A binder for this site on the protein-L-isoaspartate O-methyltransferase from Actinomycetes has to satisfy two kinds of chemistry at once. Leucine, proline and aromatic side chains offer nonpolar surface to cover, but among them lie arginines, glutamines and backbone groups that need polar partners once water is displaced. All structures and outcomes described here are computed, and none has been tested by experiment.

The target sequence is: MSHTFDTDARVRSALLDVPRTWFLPQQEQPYAAQNRPLPIGFGQTNSQPTTVAQMLTLLDPQPGDHALDVGTGSGWTAGLLSHLVGATGVVHGVERVPSLVELARTHLAAAGFTDVTVEQPEADVLGAPTRAPFDKILVSAEAPQLPDDLVDQLDEGGRMVMPVAGRMLVVERRTGGGVDVRRLGHYSFVPLTWTGRPSNS

The starting binder, an 84-residue miniprotein, is: SFDELYELLMELIEEYLEAAKRAYERRREEGGEDDDEEFELLMYAQEARAFLKRAKNPEDLRRFLEEFLEDLEPEFEWFEEERR

Computed backbone of the complex, before any changes:
């Protein structure tokens, strides 16, 4: 069954105010409007815009939230999160590739997101347990299974959005204990029809 | 010159972006089912503007013309009507 999915109005506003171009290498910037992953070096990509929009809408970051961005890459999702949580919120990013940590910091500072922190986690550490708990956790890399270590970093009432084994998961930690996992099967890309224009010829 | 072409293209993109924004907002107010398509055009225009703002040399302007402006030409008549 296909999902019809509307992109949240606040997410649409963030996408307009935090252009993808600001977080791409110069040679990739002309392709920023294309709805596909774009290379950022070091074997990594900047995510497809419709996927980012869908994940952020599912995550529903609110003003004042303490948010974690796992797999920060070039910094675009951390910037979008910072826009969404606003001046009273806090965004922290983790990225395993040291050169991408520096790239993300450079991009975020140039875009005016000077309060966003990005760091390389210690080996074998998922997320940022020393900064936990988080209200919202965005995971931009697919995993074969839902990692308990990240779920444990959610605050009560917190939400995580993560691709797992080809499906998008929305994970919520209930007040009073327990964890709800909503596994989305197929959801159509109807709410954001940004298909990008492929480069012709 | 680079400066003259840059200023002309920036003015064009700003007008295009404003027209796209007004069209998007008007369709939303009217309850139009096409607001996702107009949002896509608005996002395309915004990314084009973001690229142009970082242009530093004639090669960047050539890339803008080839990658963005050519793709925008089919929509130009639509935006002229929205500017009325």
């Amino acid at each position: 069954m296909s999902h019809t999915f509307d992109t949240d109005a606040r997410v649409r506003s963030a996408l307009l105010d935090v252009p993808r171009t600001w977080f791409l290498p110069q040679q990739e910037q002309p392709y920023a409007a294309q709805n596909r992953p774009l290379p950022i070096g070091f074997g990594q990509t900047n995510s497809q815009p419709t996927t980012v929009a869908q994940m952020l809408t599912l995550l529903d970051p609110q003003p004042g939230d303490h948010a974690l961005d796992v797999g920060t890459g070039s910094g675009w999702t951390a910037g979008l999160l910072s826009h969404l949580v606003g001046a009273t919120g806090v965004v922290h990013g983790v990225e395993r590739v040291p050169s991408l940590v520096e790239l993300a910091r450079t991009h975020l500072a140039a875009a005016g997101f000077t309060d966003v922190t990005v760091e390389q986690p210690e080996a074998d550490v998922l997320g940022a347990p020393t900064r936990a708990p988080f209200d919202k956790i965005l995971v931009s890399a697919e995993a074969p299974q839902l990692p308990d270590d990240l779920v444990d970093q959610l605050d009560e009432g917190g939400r995580m959005v993560m691709p797992v084994a080809g499906r998008m998961l929305v994970v919520e930690r209930r007040t009073g204990g327990g964890v709800d996992v909503r596994r989305l099967g197929h959801y159509s890309f109807v709410p954001l029809t940004w298909t990008g224009r492929p480069s012709n010829s | 010159s680079f400066d003259e072409l840059y200023e002309l293209l920036m003015e064009l993109i700003e007008e295009y972006l404003e027209a796209a924004k007004r069209a998007y907002e008007r369709r939303r107010e009217e309850g139009g089912e096409d607001d996702d398509e107009e949002f896509e055009l608005l996002m395309y225009a915004q990314e084009a503007r973001a690229f142009l703002k970082r242009a530093k040399n004639p090669e960047d302007l050539r890339r803008f013309l080839e990658e963005f402006l050519e793709d925008l030409e089919p929509e130009f008549e639509w935006f002229e009507e929205e500017r009325r």

The binder's second helix makes most of the initial contacts, running from target R12 and L16 past P19 to W22, while its third helix meets target P30. Each mutant is built from the current lead, initially this design, and compared with it.

The mutant Y44->D + A50->M is predicted to bind far more weakly. In the current lead, binder Y44 rests on target A33 and binder A50 on target P19, whereas the mutant cannot be placed reliably on the target. Replacing a ring with a charge beside a nonpolar residue may be costly, but the effects of the two changes cannot be separated.

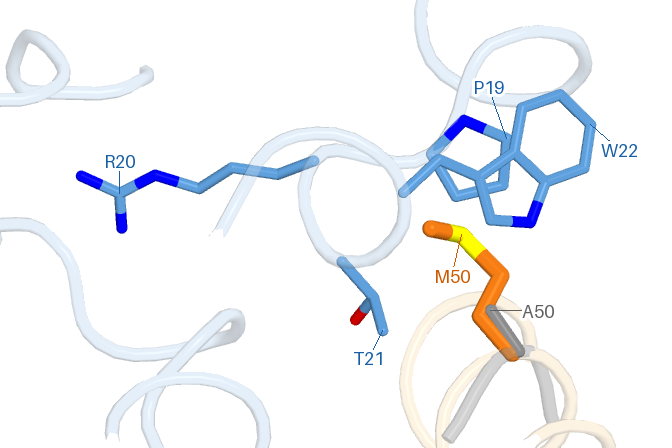
A50->M is laid onto the earlier pose near target P19, R20, T21 and W22, with the old side chain gray, the new one orange and target residues blue. Each close-up shows one of several predicted models, with close polar atoms joined by dashes; some don't hold up in repeat predictions, and the text doesn't count them.

E67->V is predicted to be helpful. The glutamate in the third helix lies against target P30; valine keeps that contact and adds Y31, while binder F39 gains target F5. A nonpolar side chain probably suits these rings better than a carboxylate, which is costly to shield from water. This mutant becomes the current lead.

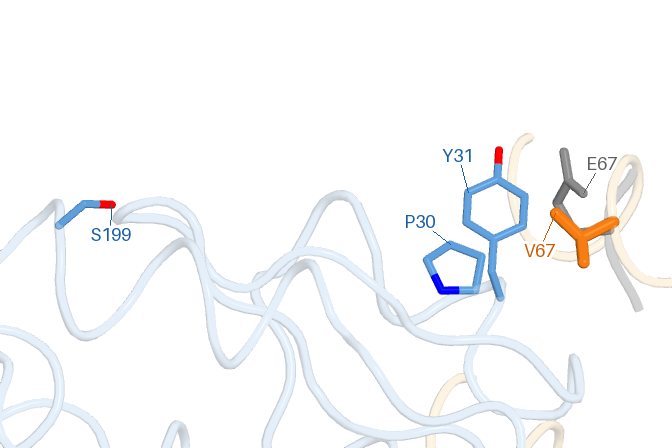
E67->V is shown with target P30, Y31 and S199.

With D36->A + M43->Y, the modelled interaction gets stronger. Alanine gives up the aspartate's salt bridge to target R12 and its packing against F5. Further along the second helix, tyrosine retains methionine's contacts with target F5 and L15 and exchanges L16 for P49. Binder E47 loses a hydrogen bond to target T21 and contact with A32. The ring may fit this nonpolar patch well enough to offset the losses, although neither change is tested alone. Both are carried forward.

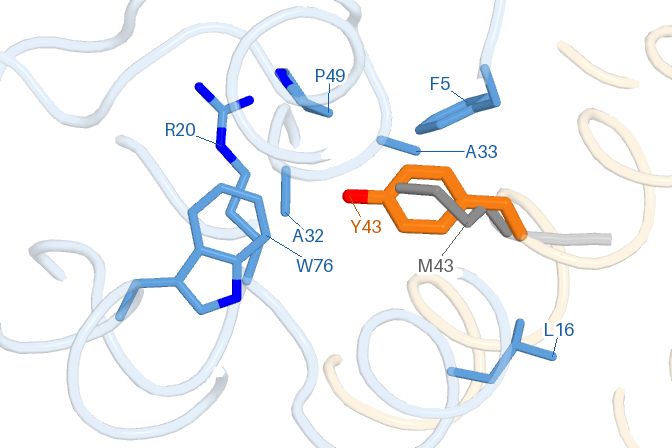
M43->Y is shown among target F5, L16, R20, A32, A33, P49 and W76.

N57->T is predicted to be harmless, with no evident benefit. Neither residue at this binder loop position makes a lasting contact with the target, which plausibly explains the indifference. The current lead keeps asparagine.

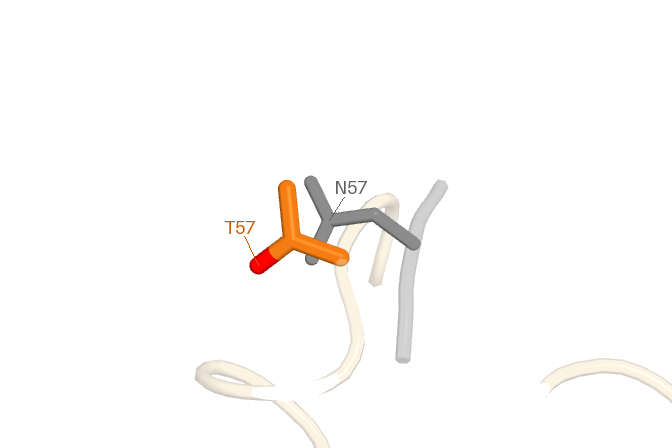
N57->T is shown with no target residue close enough to draw.

F51->L + R54->K leaves predicted binding about the same. Leucine covers target Q29 and P30 as phenylalanine does, and lysine lies against T21 and Q29 where arginine lies against W22. Binder E47 and A50 gain contacts with target T21, but the third helix loses some with Q27, P30 and Y31. Gains and losses may cancel, and neither change is kept.

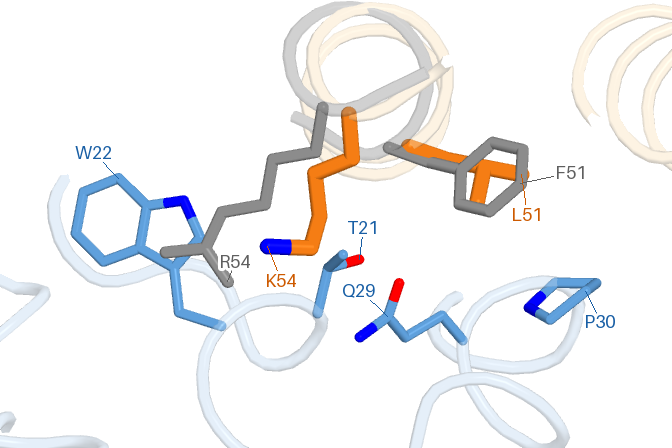
F51->L + R54->K is shown with target T21, W22, Q29 and P30.

E47->Q gives a poorer predicted binder. Glutamate, in the middle of the second helix, hydrogen-bonds to the backbone of target R20 and T21. Glutamine preserves those bonds and even adds one to T21, while trading packing on R20 for A32. Since the two side chains are similar in size, the lost charge is the likely cause: R20 and T21 begin a helix, where exposed backbone NH groups generally favor a carboxylate. Glutamate stays.

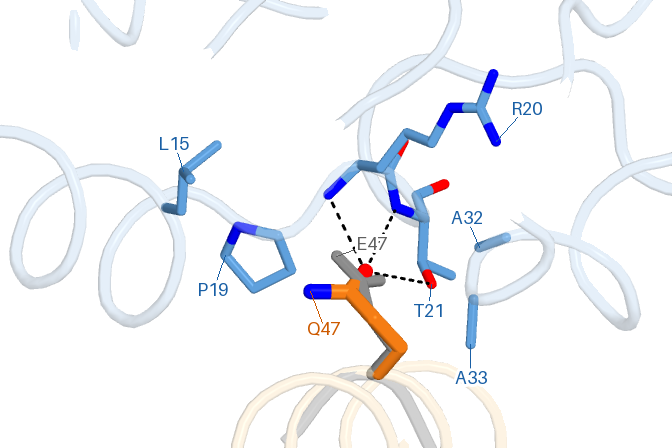
E47->Q is shown with target L15, P19, R20, T21, A32 and A33.

R28->V + E47->F is expected to hurt severely. Binder R28, in the first helix, only grazes target A9, whereas E47 is closely engaged, and without them the binder has no dependable placement. Phenylalanine cannot make glutamate's hydrogen bonds and is the likelier culprit, though valine may contribute. The pair is discarded.

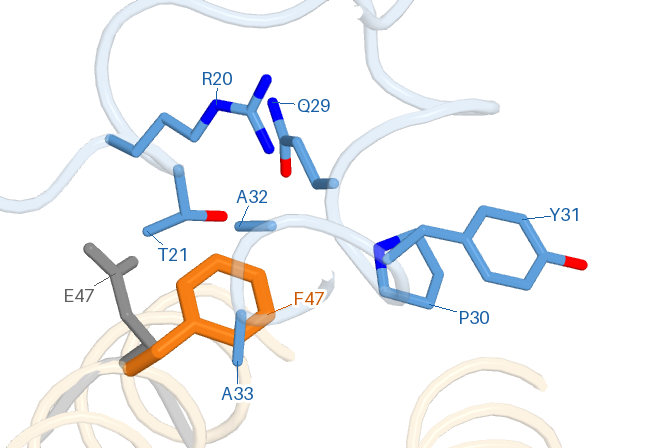
E47->F is laid onto the earlier pose near target R20, T21, Q29, P30, A32 and A33.

For Y24->W + R63->H, the modelled interaction gets weaker. Tyrosine in the first helix hydrogen-bonds to target R12, which tryptophan merely brushes. In the third helix, histidine keeps arginine's contact with target P30 but loses its packing on Q27 and its bond to that residue's backbone. Either polar loss could explain the result, and a new contact between binder A36 and target F5 does not appear to compensate. The current lead stands.

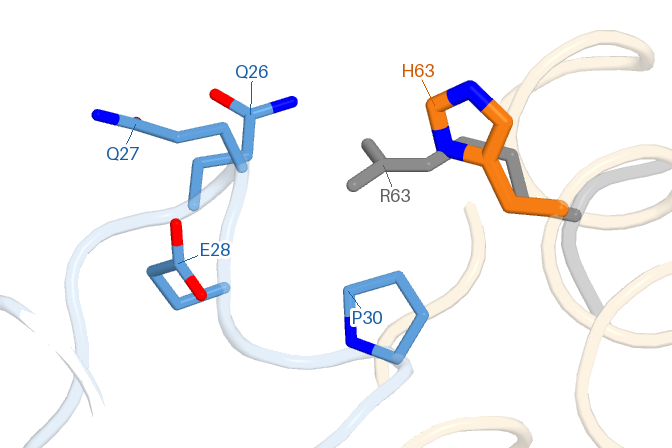
R63->H is shown with target Q26, Q27, E28 and P30.

The mutant R28->E + D60->Q is predicted to bind more tightly. Binder residue 28 remains peripheral, now close to target R12 instead of A9, where a negative charge may be welcome. In the third helix, D60 hardly reaches target Q26, but the longer glutamine hydrogen-bonds to the Q26 backbone and to Q29, and lies against P30. Binder V67 and F68 let go of P30, while Y44, E47 and F51 gain target F5, A32 and T21, respectively. Glutamine's ability to donate hydrogen bonds is an attractive explanation, but its contribution is not isolated. Both changes enter the current lead.

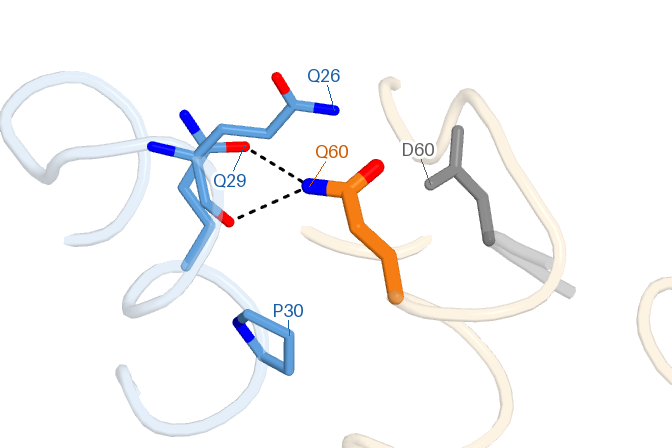
D60->Q is shown with target Q26, Q29 and P30.

R54->Y makes no appreciable difference to predicted binding. Tyrosine lies against target W22, as arginine does, and also meets Q29. Binder Y44 gains target N35, while binder F51 loses target T21. Position 54 seems not to require a positive charge, and the change is not adopted.

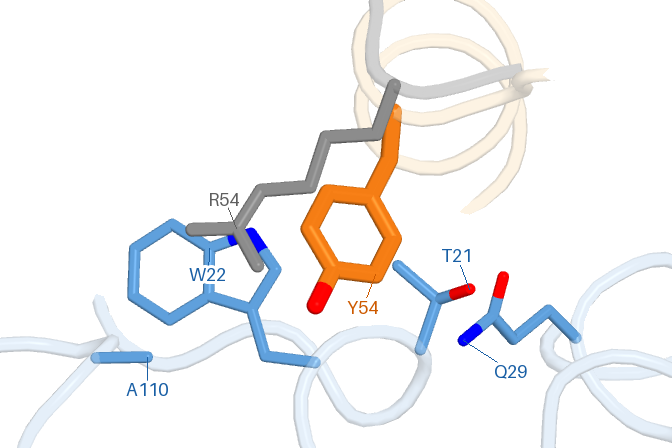
R54->Y is shown with target T21, W22, Q29 and A110.

E47->N + F51->Y is predicted to be harmful. Tyrosine reproduces phenylalanine's contacts with target T21, Q29 and P30. Asparagine still hydrogen-bonds to R20 and T21 but no longer packs against P19 or R20, and binder Q60 loses its bonds to target Q26 and Q29. The shorter, neutral residue at 47 is the more probable cause, and the pair is set aside.

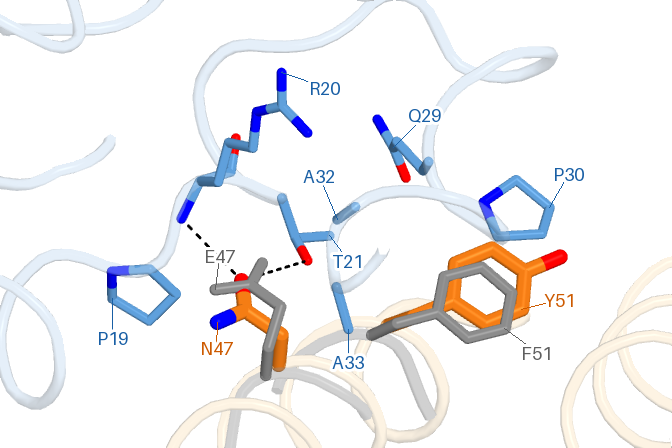
E47->N + F51->Y is shown with target P19, R20, T21, Q29, P30, A32 and A33.

D35->F + E47->N is also a poorer predicted binder. In a binder loop, phenylalanine replaces a salt bridge to target R12 with packing on F5 and R12. The binder shifts, its E28 pairs with R12, and its E40, Y43 and Y44 all leave target F5. Asparagine keeps the backbone bonds but gives up packing on P19, R20 and A33. Either change could contribute, and neither is retained.

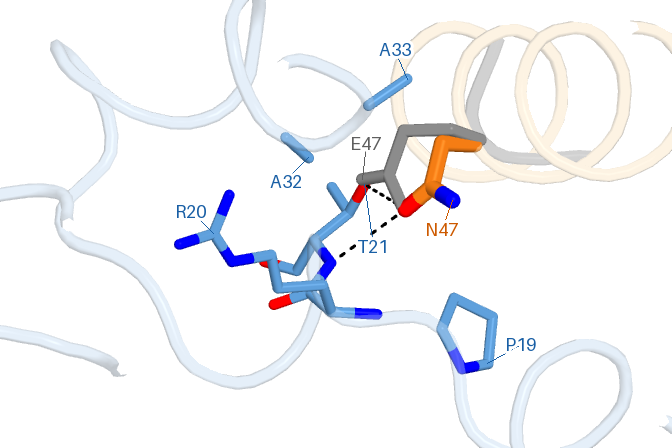
E47->N is shown with target P19, R20, T21, A32 and A33, with the old binder laid onto the new pose.

E47->N alone is predicted to bind much more weakly. Asparagine bonds to the target R20 backbone and, through its own backbone, to T21, but loses packing on P19, R20 and A32. Binder Y44 leaves target F5, and both hydrogen bonds from binder Q60 disappear. Together with the glutamine result, this suggests that position 47 needs glutamate's reach as well as its charge. The current lead is unchanged.

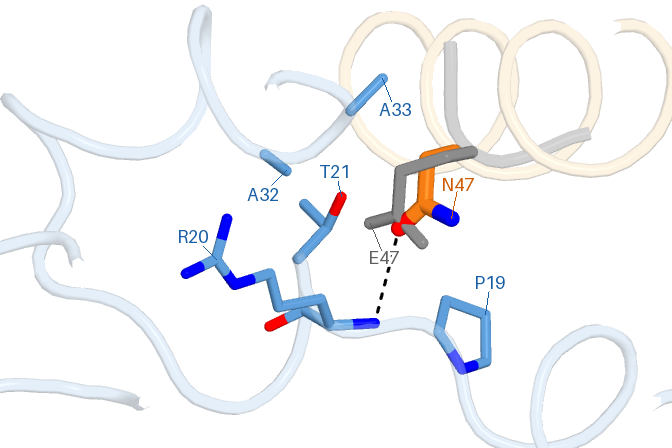
E47->N is shown with target P19, R20, T21, A32 and A33.

A50->Q is expected neither to help nor to hurt. Glutamine rests on target P19 just as alanine does, although binder E47 loses contact with target A32. There is apparently room for a longer side chain here, so size alone is unlikely to explain the earlier result with methionine. Alanine is retained.

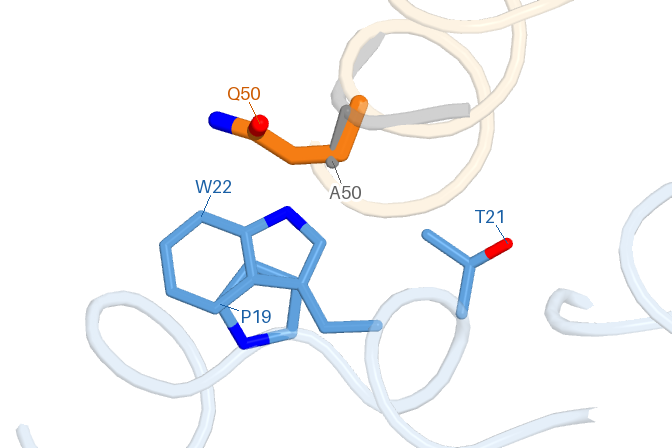
A50->Q is shown with target P19, T21 and W22.

With A36->M + E47->N, the modelled interaction weakens. Methionine packs against target F5, D6 and R12, making fuller contact than alanine. Asparagine forms hydrogen bonds to R20 and T21 but again lacks packing on P19 and R20, and binder Q60 loses its bond to the target Q26 backbone. The decline is smaller than with E47->N alone, so methionine may compensate in part, but the pair is not kept.

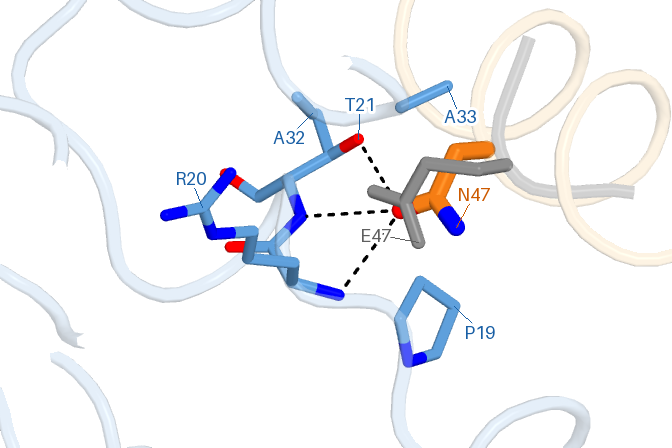
E47->N is shown with target P19, R20, T21, A32 and A33.

The best design overall carries R28->E + D36->A + M43->Y + D60->Q + E67->V. It is a far better predicted binder than the starting design, and its interface is modelled with confidence.

Its sequence is: SFDELYELLMELIEEYLEAAKRAYERREEEGGEDDAEEFELLYYAQEARAFLKRAKNPEQLRRFLEVFLEDLEPEFEWFEEERR

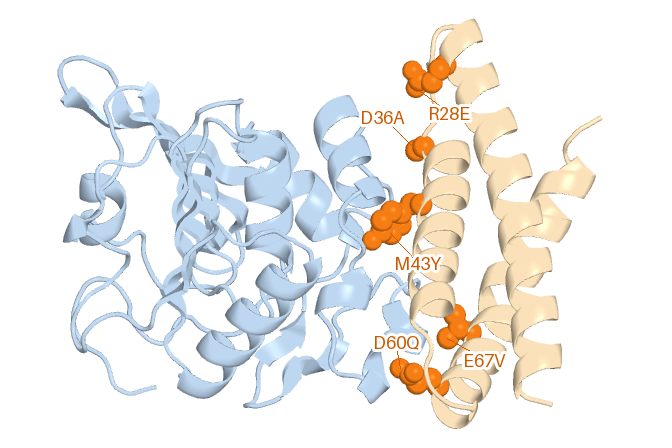
The final complex is shown with the target pale blue, the binder pale orange and side chains that differ from the start as orange spheres.

The predictions favor, above all, glutamate at binder position 47, facing the backbone of target R20 and T21. Neutral amides are best avoided there even when they preserve hydrogen bonds, and so, probably, is an aromatic ring. Nonpolar packing flanks this polar center, with binder F39, L42, Y43 and Y44 covering target F5, L15, L16, A33 and P49, and valine preferred over glutamate at 67, beside target Y31.

At the edges, the favored design offers binder Y24 and D35 to target R12, and the long hydrogen-bond donors Q60 and R63 to target Q26, Q27 and Q29. These assignments are less certain because they rest on paired changes, as does the caution against an acid at 44. Binder positions 50, 51, 54 and 57 appear to tolerate some variation, with no predicted gain from it.